Designing a minibinder against an archaeal 4-vinyl reductase (4VR) domain-containing protein

Target sequence: MVRKEGNFRMKKVTDADELFYFKRQFFTLDGLWIIETENATDLDISLKIDLAVWQRLLEIGYRRIRRHLGIHETDMDVVAIIDILSFRWSVEGWVYDIIEKKADRGRVKIMKCPYKEIMQRNPERRTIIPRICTEICIPIYDEAVRSMKPSVQLKRTCFQGLGDESCDFEFSMHD

Starting binder: MSRRSRRRDELTEEQRRALLELAREPTSAAVRFARDNADDGSNGDFAQFILEEALIHLRVFREYLGDDVDDLIRRIERAL

The predicted pose of the binder on its target:
Amino acid sequence: MVRKEGNFRMKKVTDADELFYFKRQFFTLDGLWIIETENATDLDISLKIDLAVWQRLLEIGYRRIRRHLGIHETDMDVVAIIDILSFRWSVEGWVYDIIEKKADRGRVKIMKCPYKEIMQRNPERRTIIPRICTEICIPIYDEAVRSMKPSVQLKRTCFQGLGDESCDFEFSMHD
Amino acid sequence: MSRRSRRRDELTEEQRRALLELAREPTSAAVRFARDNADDGSNGDFAQFILEEALIHLRVFREYLGDDVDDLIRRIERAL
């Protein structure tokens, strides 16, 4: 088998090496866009731009995840929504518990958000965490759920970025 | 006011200029990275992600800058 003895000048890269590099680059790029846009404008504008970017990014990303999981648009319910959201949470390194997952209702508890942890390590970014939770996190999940299934309501009462112990996601389907 | 620049007045002229300058280097870097890694499978997939992510930013910037970002957008679109 010739493929095992490829070009000796090329570095051999494992799947773990790729995950290590690209995961860190993704989080770094996200943070740098916010910081550099703030420097060019101000924090208020930077957060508005970041919200608009994340809404588009997640619209594309959740559609790709739905297709990857084999979920048809006509089968969208609370189970499917939690499956799609938790796929992203798992690959990004969130820590969460699915407390209830039924077709018409569900509940998830987030114990660790990697975005909060990254910002927490930087004293200069620590102060914007509450605004990230209220101006980015709340609207991106409201839009994501509404886009996937308009008849599902998302209720959130606890936010780690606002000082709570966890973030709480409560889903219900009505009409 | 044109629908191409609905949020233009939310920025000063100096802020619009700075935002446009901010967009130039990431666009050039994304295009160069994609070209240089077109034949490298794993890096090629990441290059596509970087190009798409830059395009999303430029399209959002367009709501503030209008046509000024169109050359940058076209450069990304040609590289995709």

Every structure and outcome described here came from a prediction model, and no binding was measured.

1. The first candidate, Q15K+D39N+F46E, was predicted to bind far worse than the starting design. Binder K15 kept its contact with target T41 and added a salt bridge to target D42, while loop position 39 made no steady contact in either form. Binder E46 still lay against target F22, but it brought a negative charge near target E18, and binder S42 lost its hydrogen bond to that glutamate. Repulsion in this pose probably outweighed the new salt bridge.

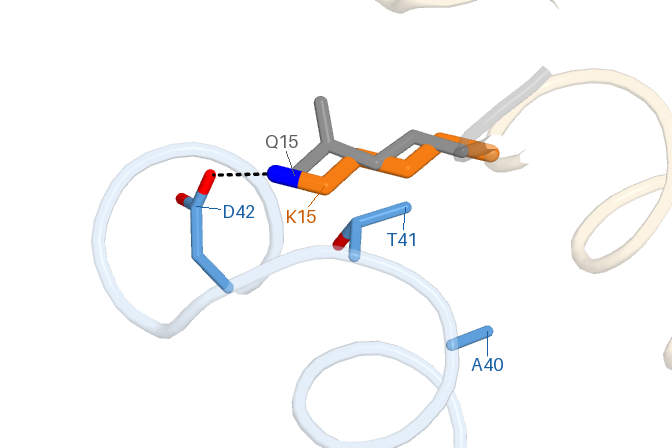
Binder replacement Q15K beside target A40, T41 and D42, with the old side chain in gray, the new one in orange and target residues in blue. The close-ups each come from a single predicted structure, whose polar contacts are dashed; the discussion ignores those that don't recur across predictions.

2. With G41P+F46D, computed binding went down. Binder position 41, in the second helix, had no steady target contact before or after. D46 gave up the phenylalanine's packing on target F22 and sat near the like charge of target E18. Binder H57 gained a hydrogen bond to target W33, but binder S42 and F49 lost their contacts with target E18 and F26. Either the acid or a helix-straining proline could have been responsible.

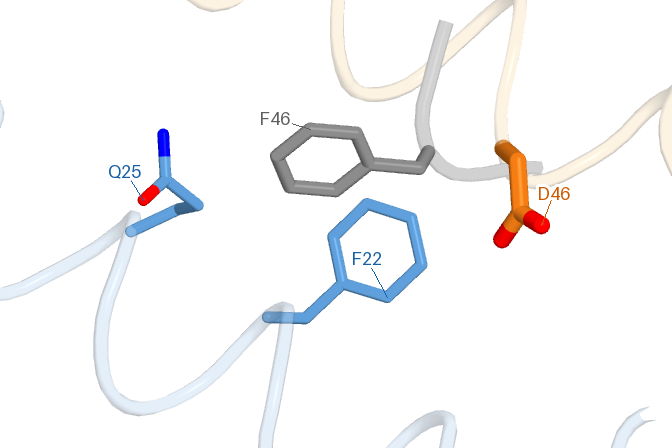
Binder replacement F46D with target F22 and Q25.

3. L22F+I56V+Y64Q was expected to be a much weaker binder, and the model could not place it with confidence. In the starting design, binder L22 had rested on target W33, E36 and T37, binder I56 on target V53, R56 and L57, and binder Y64 on target I49. Changing the size or polarity of all these packing residues together may have spoiled the fit, but no single culprit could be identified.

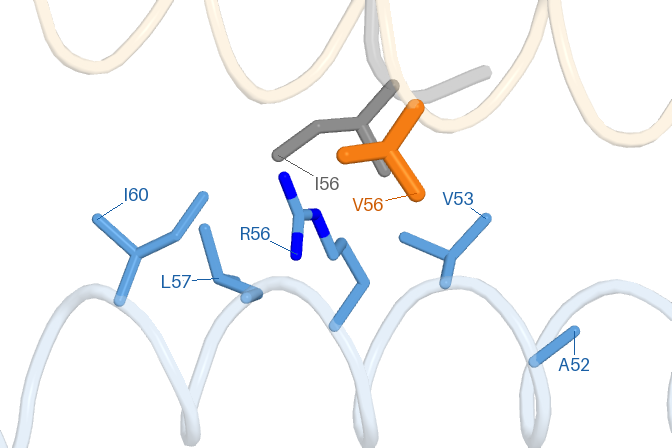
Binder replacement I56V with target A52, V53, R56, L57 and I60.

4. Computed binding also fell for E10I+Q15M. In the binder's opening loop, I10 traded a salt bridge with target K48 for packing on target I45. In the first helix, M15 touched target T41 just as the glutamine had. The added hydrophobic surface apparently did not make up for the polar groups removed.

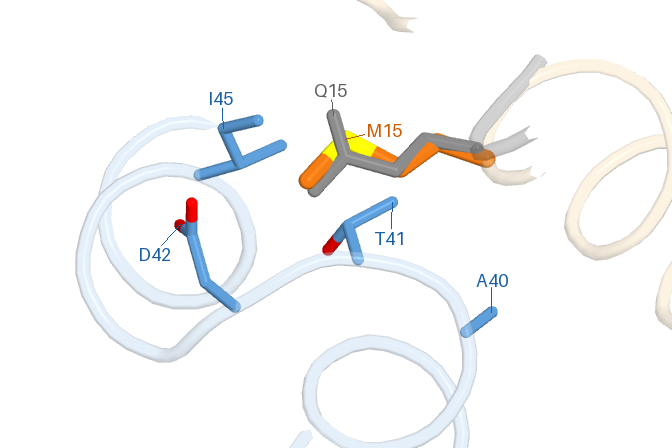
Binder replacement Q15M with target A40, T41, D42 and I45.

5. The candidate R7F+F46E was predicted to bind far worse. Removing binder R7 relieved a like-charge encounter with target K48, though the phenylalanine found no steady partner. Binder E46 again lay on target F22 near target E18, and the hydrogen bond from binder S42 again disappeared. The repeat of the first candidate's pattern pointed to the acid as a liability in these surroundings.

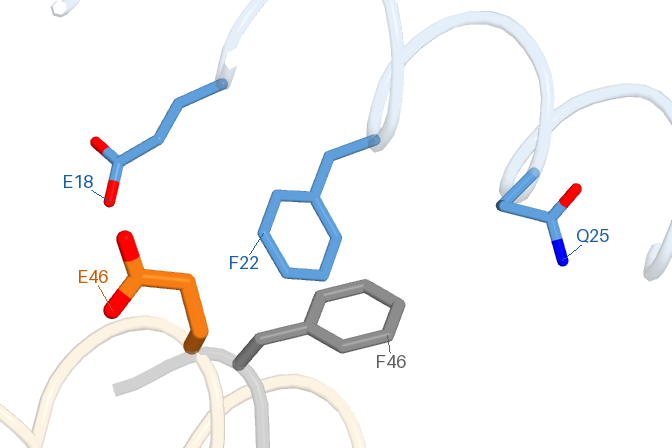
Binder replacement F46E with target E18, F22 and Q25.

6. For R7E+Y64N, computed binding dropped sharply, and no reliable pose emerged. Reversing the charge at binder position 7 might have suited target K48, but the candidate also lost the ring that binder Y64 had laid on target I49. Both candidates with a polar amide at 64 had now failed to dock convincingly, which suggested a need for a ring there. The starting design remained the current lead.

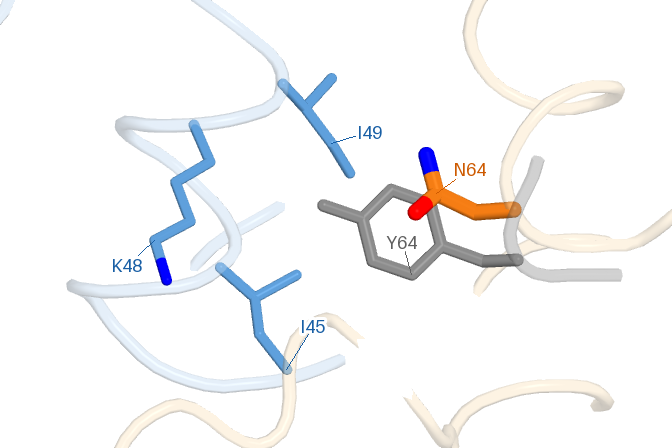
Binder replacement Y64N with target I45, K48 and I49.

7. A18N+N43L was predicted to bind better and became the current lead. In the binder's first helix, N18 kept the alanine's packing on target A40 and added a hydrogen bond to that residue's backbone. In the second helix, N43 had only grazed target F22, whereas L43 packed against it. An amide suits an available backbone group and a leucine suits an aromatic face, so either or both may have helped.

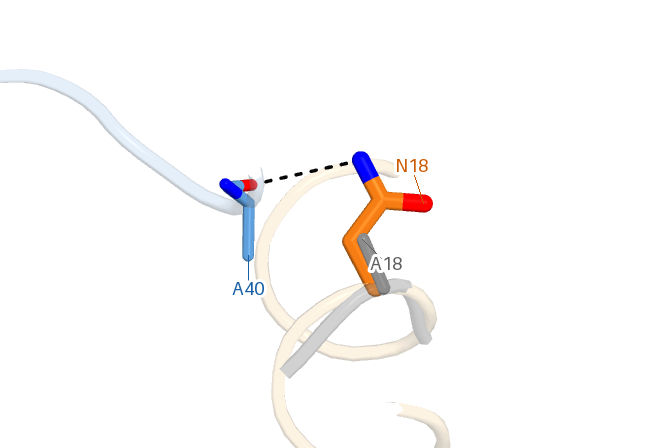
Binder replacement A18N with target A40.

8. R7E+Y64F was expected to be a weaker binder than the current lead. Binder E7 formed no lasting contact, so the charge reversal earned no salt bridge with target K48. Binder F64 preserved the packing on target I49, and this time the model found a pose, consistent with the ring's importance. The contacts did not explain the decline.

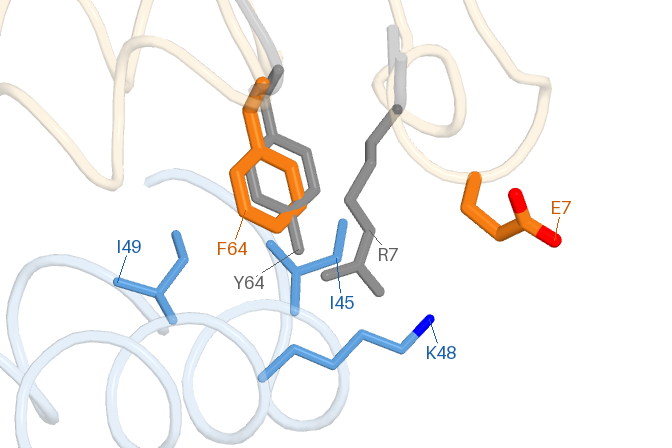
Binder replacements Y64F and R7E with target I45, K48 and I49.

9. Computed binding went up with S42L+E53H. Binder S42 had by now only brushed target E18, and L42 packed against it. Binder H53 kept the glutamate's contact with target L29 and its hydrogen bond to target W33, and added packing on target W33 and L57. A ring that can also hydrogen-bond plausibly suited this hydrophobic patch better than an acid, although L42 may have shared the credit. Binder L22 slipped off target W33, but the candidate became the current lead.

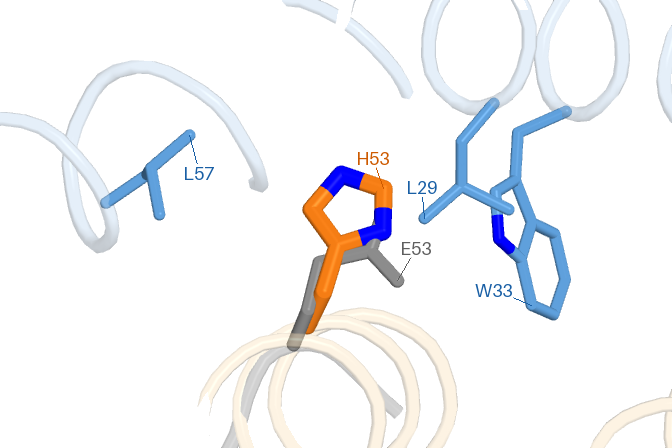
Binder replacement E53H with target L29, W33 and L57.

10. L42I+F49H was predicted to bind worse. Binder I42 still packed on target E18, but H49 lost the phenylalanine's contact with target F26 and made no steady one in its place. The smaller, more polar ring was the likelier cause, though isoleucine is also less comfortable in a helix than leucine.

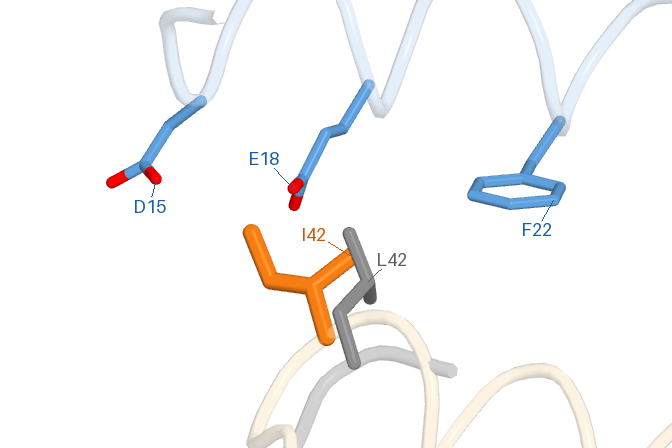
Binder replacement L42I with target D15, E18 and F22.

11. E10M+P26A+F46E left computed binding about the same, so the current lead stayed. Binder M10 replaced the salt bridge to target K48 with packing, and binder A26 touched target W33 as the proline had. Binder E46 now hydrogen-bonded to target Y21 and packed on target Y21 and F22, without its earlier close approach to target E18. Binder L19 and F49 picked up target T41 and L29, while binder L42 and L43 lost their packing. An acid at 46 thus seemed tolerable when it found a polar partner.

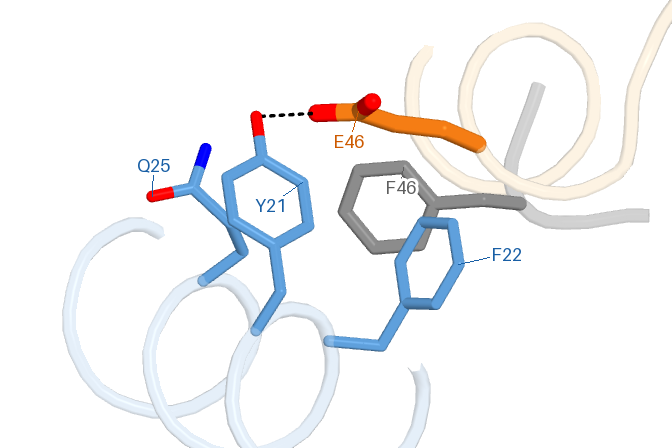
Binder replacement F46E with target Y21, F22 and Q25.

12. D9A+F46E+H53I was expected to be a weaker binder. Binder position 9 made no steady contact either way, and E46, L19, L42 and L43 behaved as in the previous candidate. Binder I53, however, reached only target L29, giving up the histidine's packing on target W33 and L57 and its hydrogen bond. Leaving that patch less covered probably contributed to the loss.

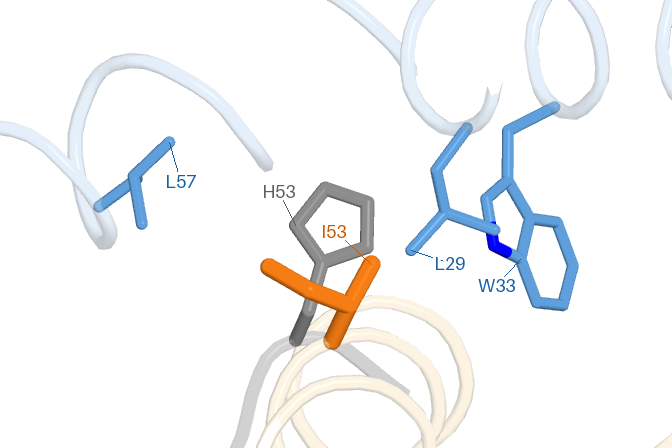
Binder replacement H53I with target L29, W33 and L57.

13. F49M+H53F+Y64F was predicted to bind about as well as the current lead and was not kept. Binder M49 stayed on target F26, and binder F64 on target I49. Binder F53 lost the hydrogen bond but spread across target L29, D30, W33, V53 and L57. Broader packing may have offset the missing bond.

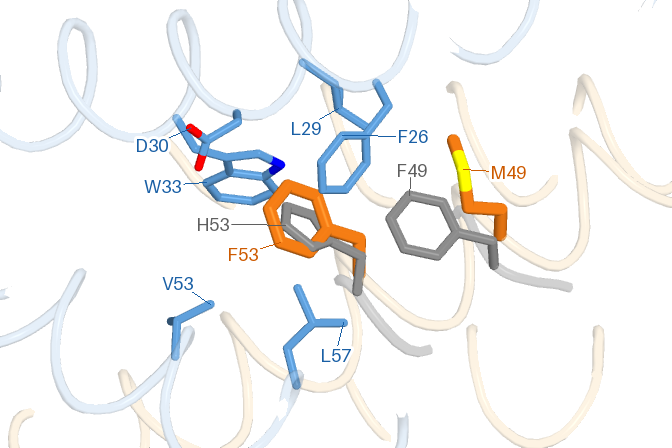
Binder replacements H53F and F49M with target F26, L29, D30, W33, V53 and L57.

14. With P26A+D45K+F46D, computed binding rose, giving a new current lead. Binder A26 stayed on target W33. Binder D45 had made no steady contact, but K45 formed a salt bridge with target E18 and packed on target F22. Binder D46 hydrogen-bonded to target Y21 and Q25 and packed on both, as well as on target F22. Binder L42 moved from target E18 to Y21, and binder L19 and F49 gained target T41 and Q25. Binder L43 left target F22, and binder E52 lost its salt bridge to target R64. F46D had been part of a weaker candidate earlier, so its fit probably depended on its neighbours, including a lysine that countered the target's negative charge.

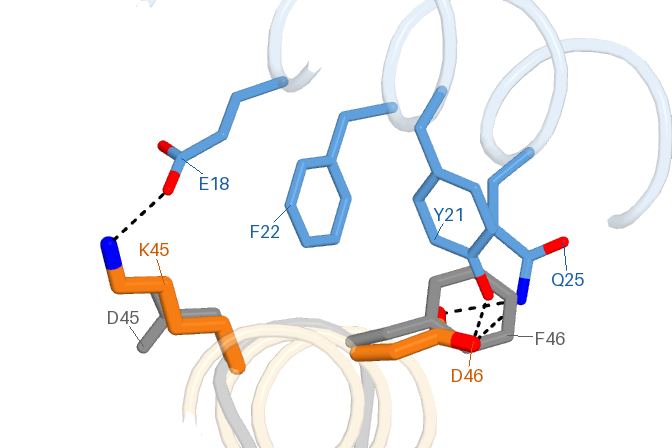
Binder replacements F46D and D45K with target E18, Y21, F22 and Q25, the old binder laid onto the new pose.

15. H53V+A54Y made no clear difference to computed binding and was not carried forward. Binder V53 left target L29, W33 and L57 for F26, while binder Y54 covered target L29 and W33, where the alanine had made only glancing contact. Binder F33 and A47 gained target F22, but binder L42 lost its packing, binder K45 lost its salt bridge, and binder D46 came near target E18. The tyrosine may have stood in for the histidine ring, with gains and losses roughly cancelling.

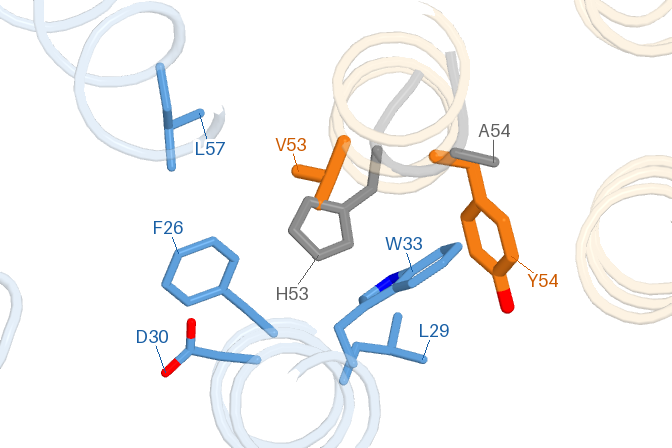
Binder replacements H53V and A54Y with target F26, L29, D30, W33 and L57.

The best design was candidate 14, carrying A18N+P26A+S42L+N43L+D45K+F46D+E53H. It was predicted to bind far better than the starting design, with a confidently modelled interface.

Final binder: MSRRSRRRDELTEEQRRNLLELAREATSAAVRFARDNADDGLLGKDAQFILEHALIHLRVFREYLGDDVDDLIRRIERAL

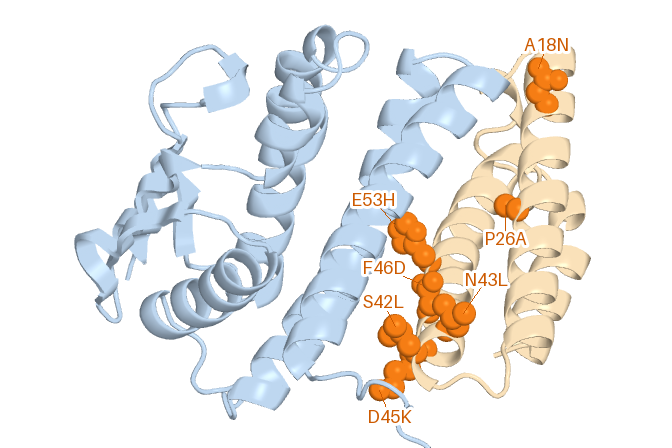
The final complex, with the target in pale blue, the binder in pale orange and side chains that differ from the start as orange spheres.

For this target, the predictions favored hydrophobic coverage by the binder's second helix. Binder I56, H57, V60, F61 and Y64 covered the surface formed by target W33, I49, V53 and L57. Binder position 49 suited phenylalanine or methionine against target F26, and target L29 and W33 were best covered by a ring at binder 53 or 54. In the first helix, binder L19, L22 and A26 lay along target T41, T37 and W33.

Around that core, the predictions favored polar groups with definite partners: binder N18 at the backbone of target A40, binder E10 at target K48, and, beside binder L42, the K45 and D46 pair at target E18, Y21 and Q25. They argued against an unpartnered acid near target E18, histidine at binder 49, a polar amide at binder 64, and dropping the ring at binder 53 with nothing to take its place. Because the replacements always came in combination, each of these preferences remained an inference.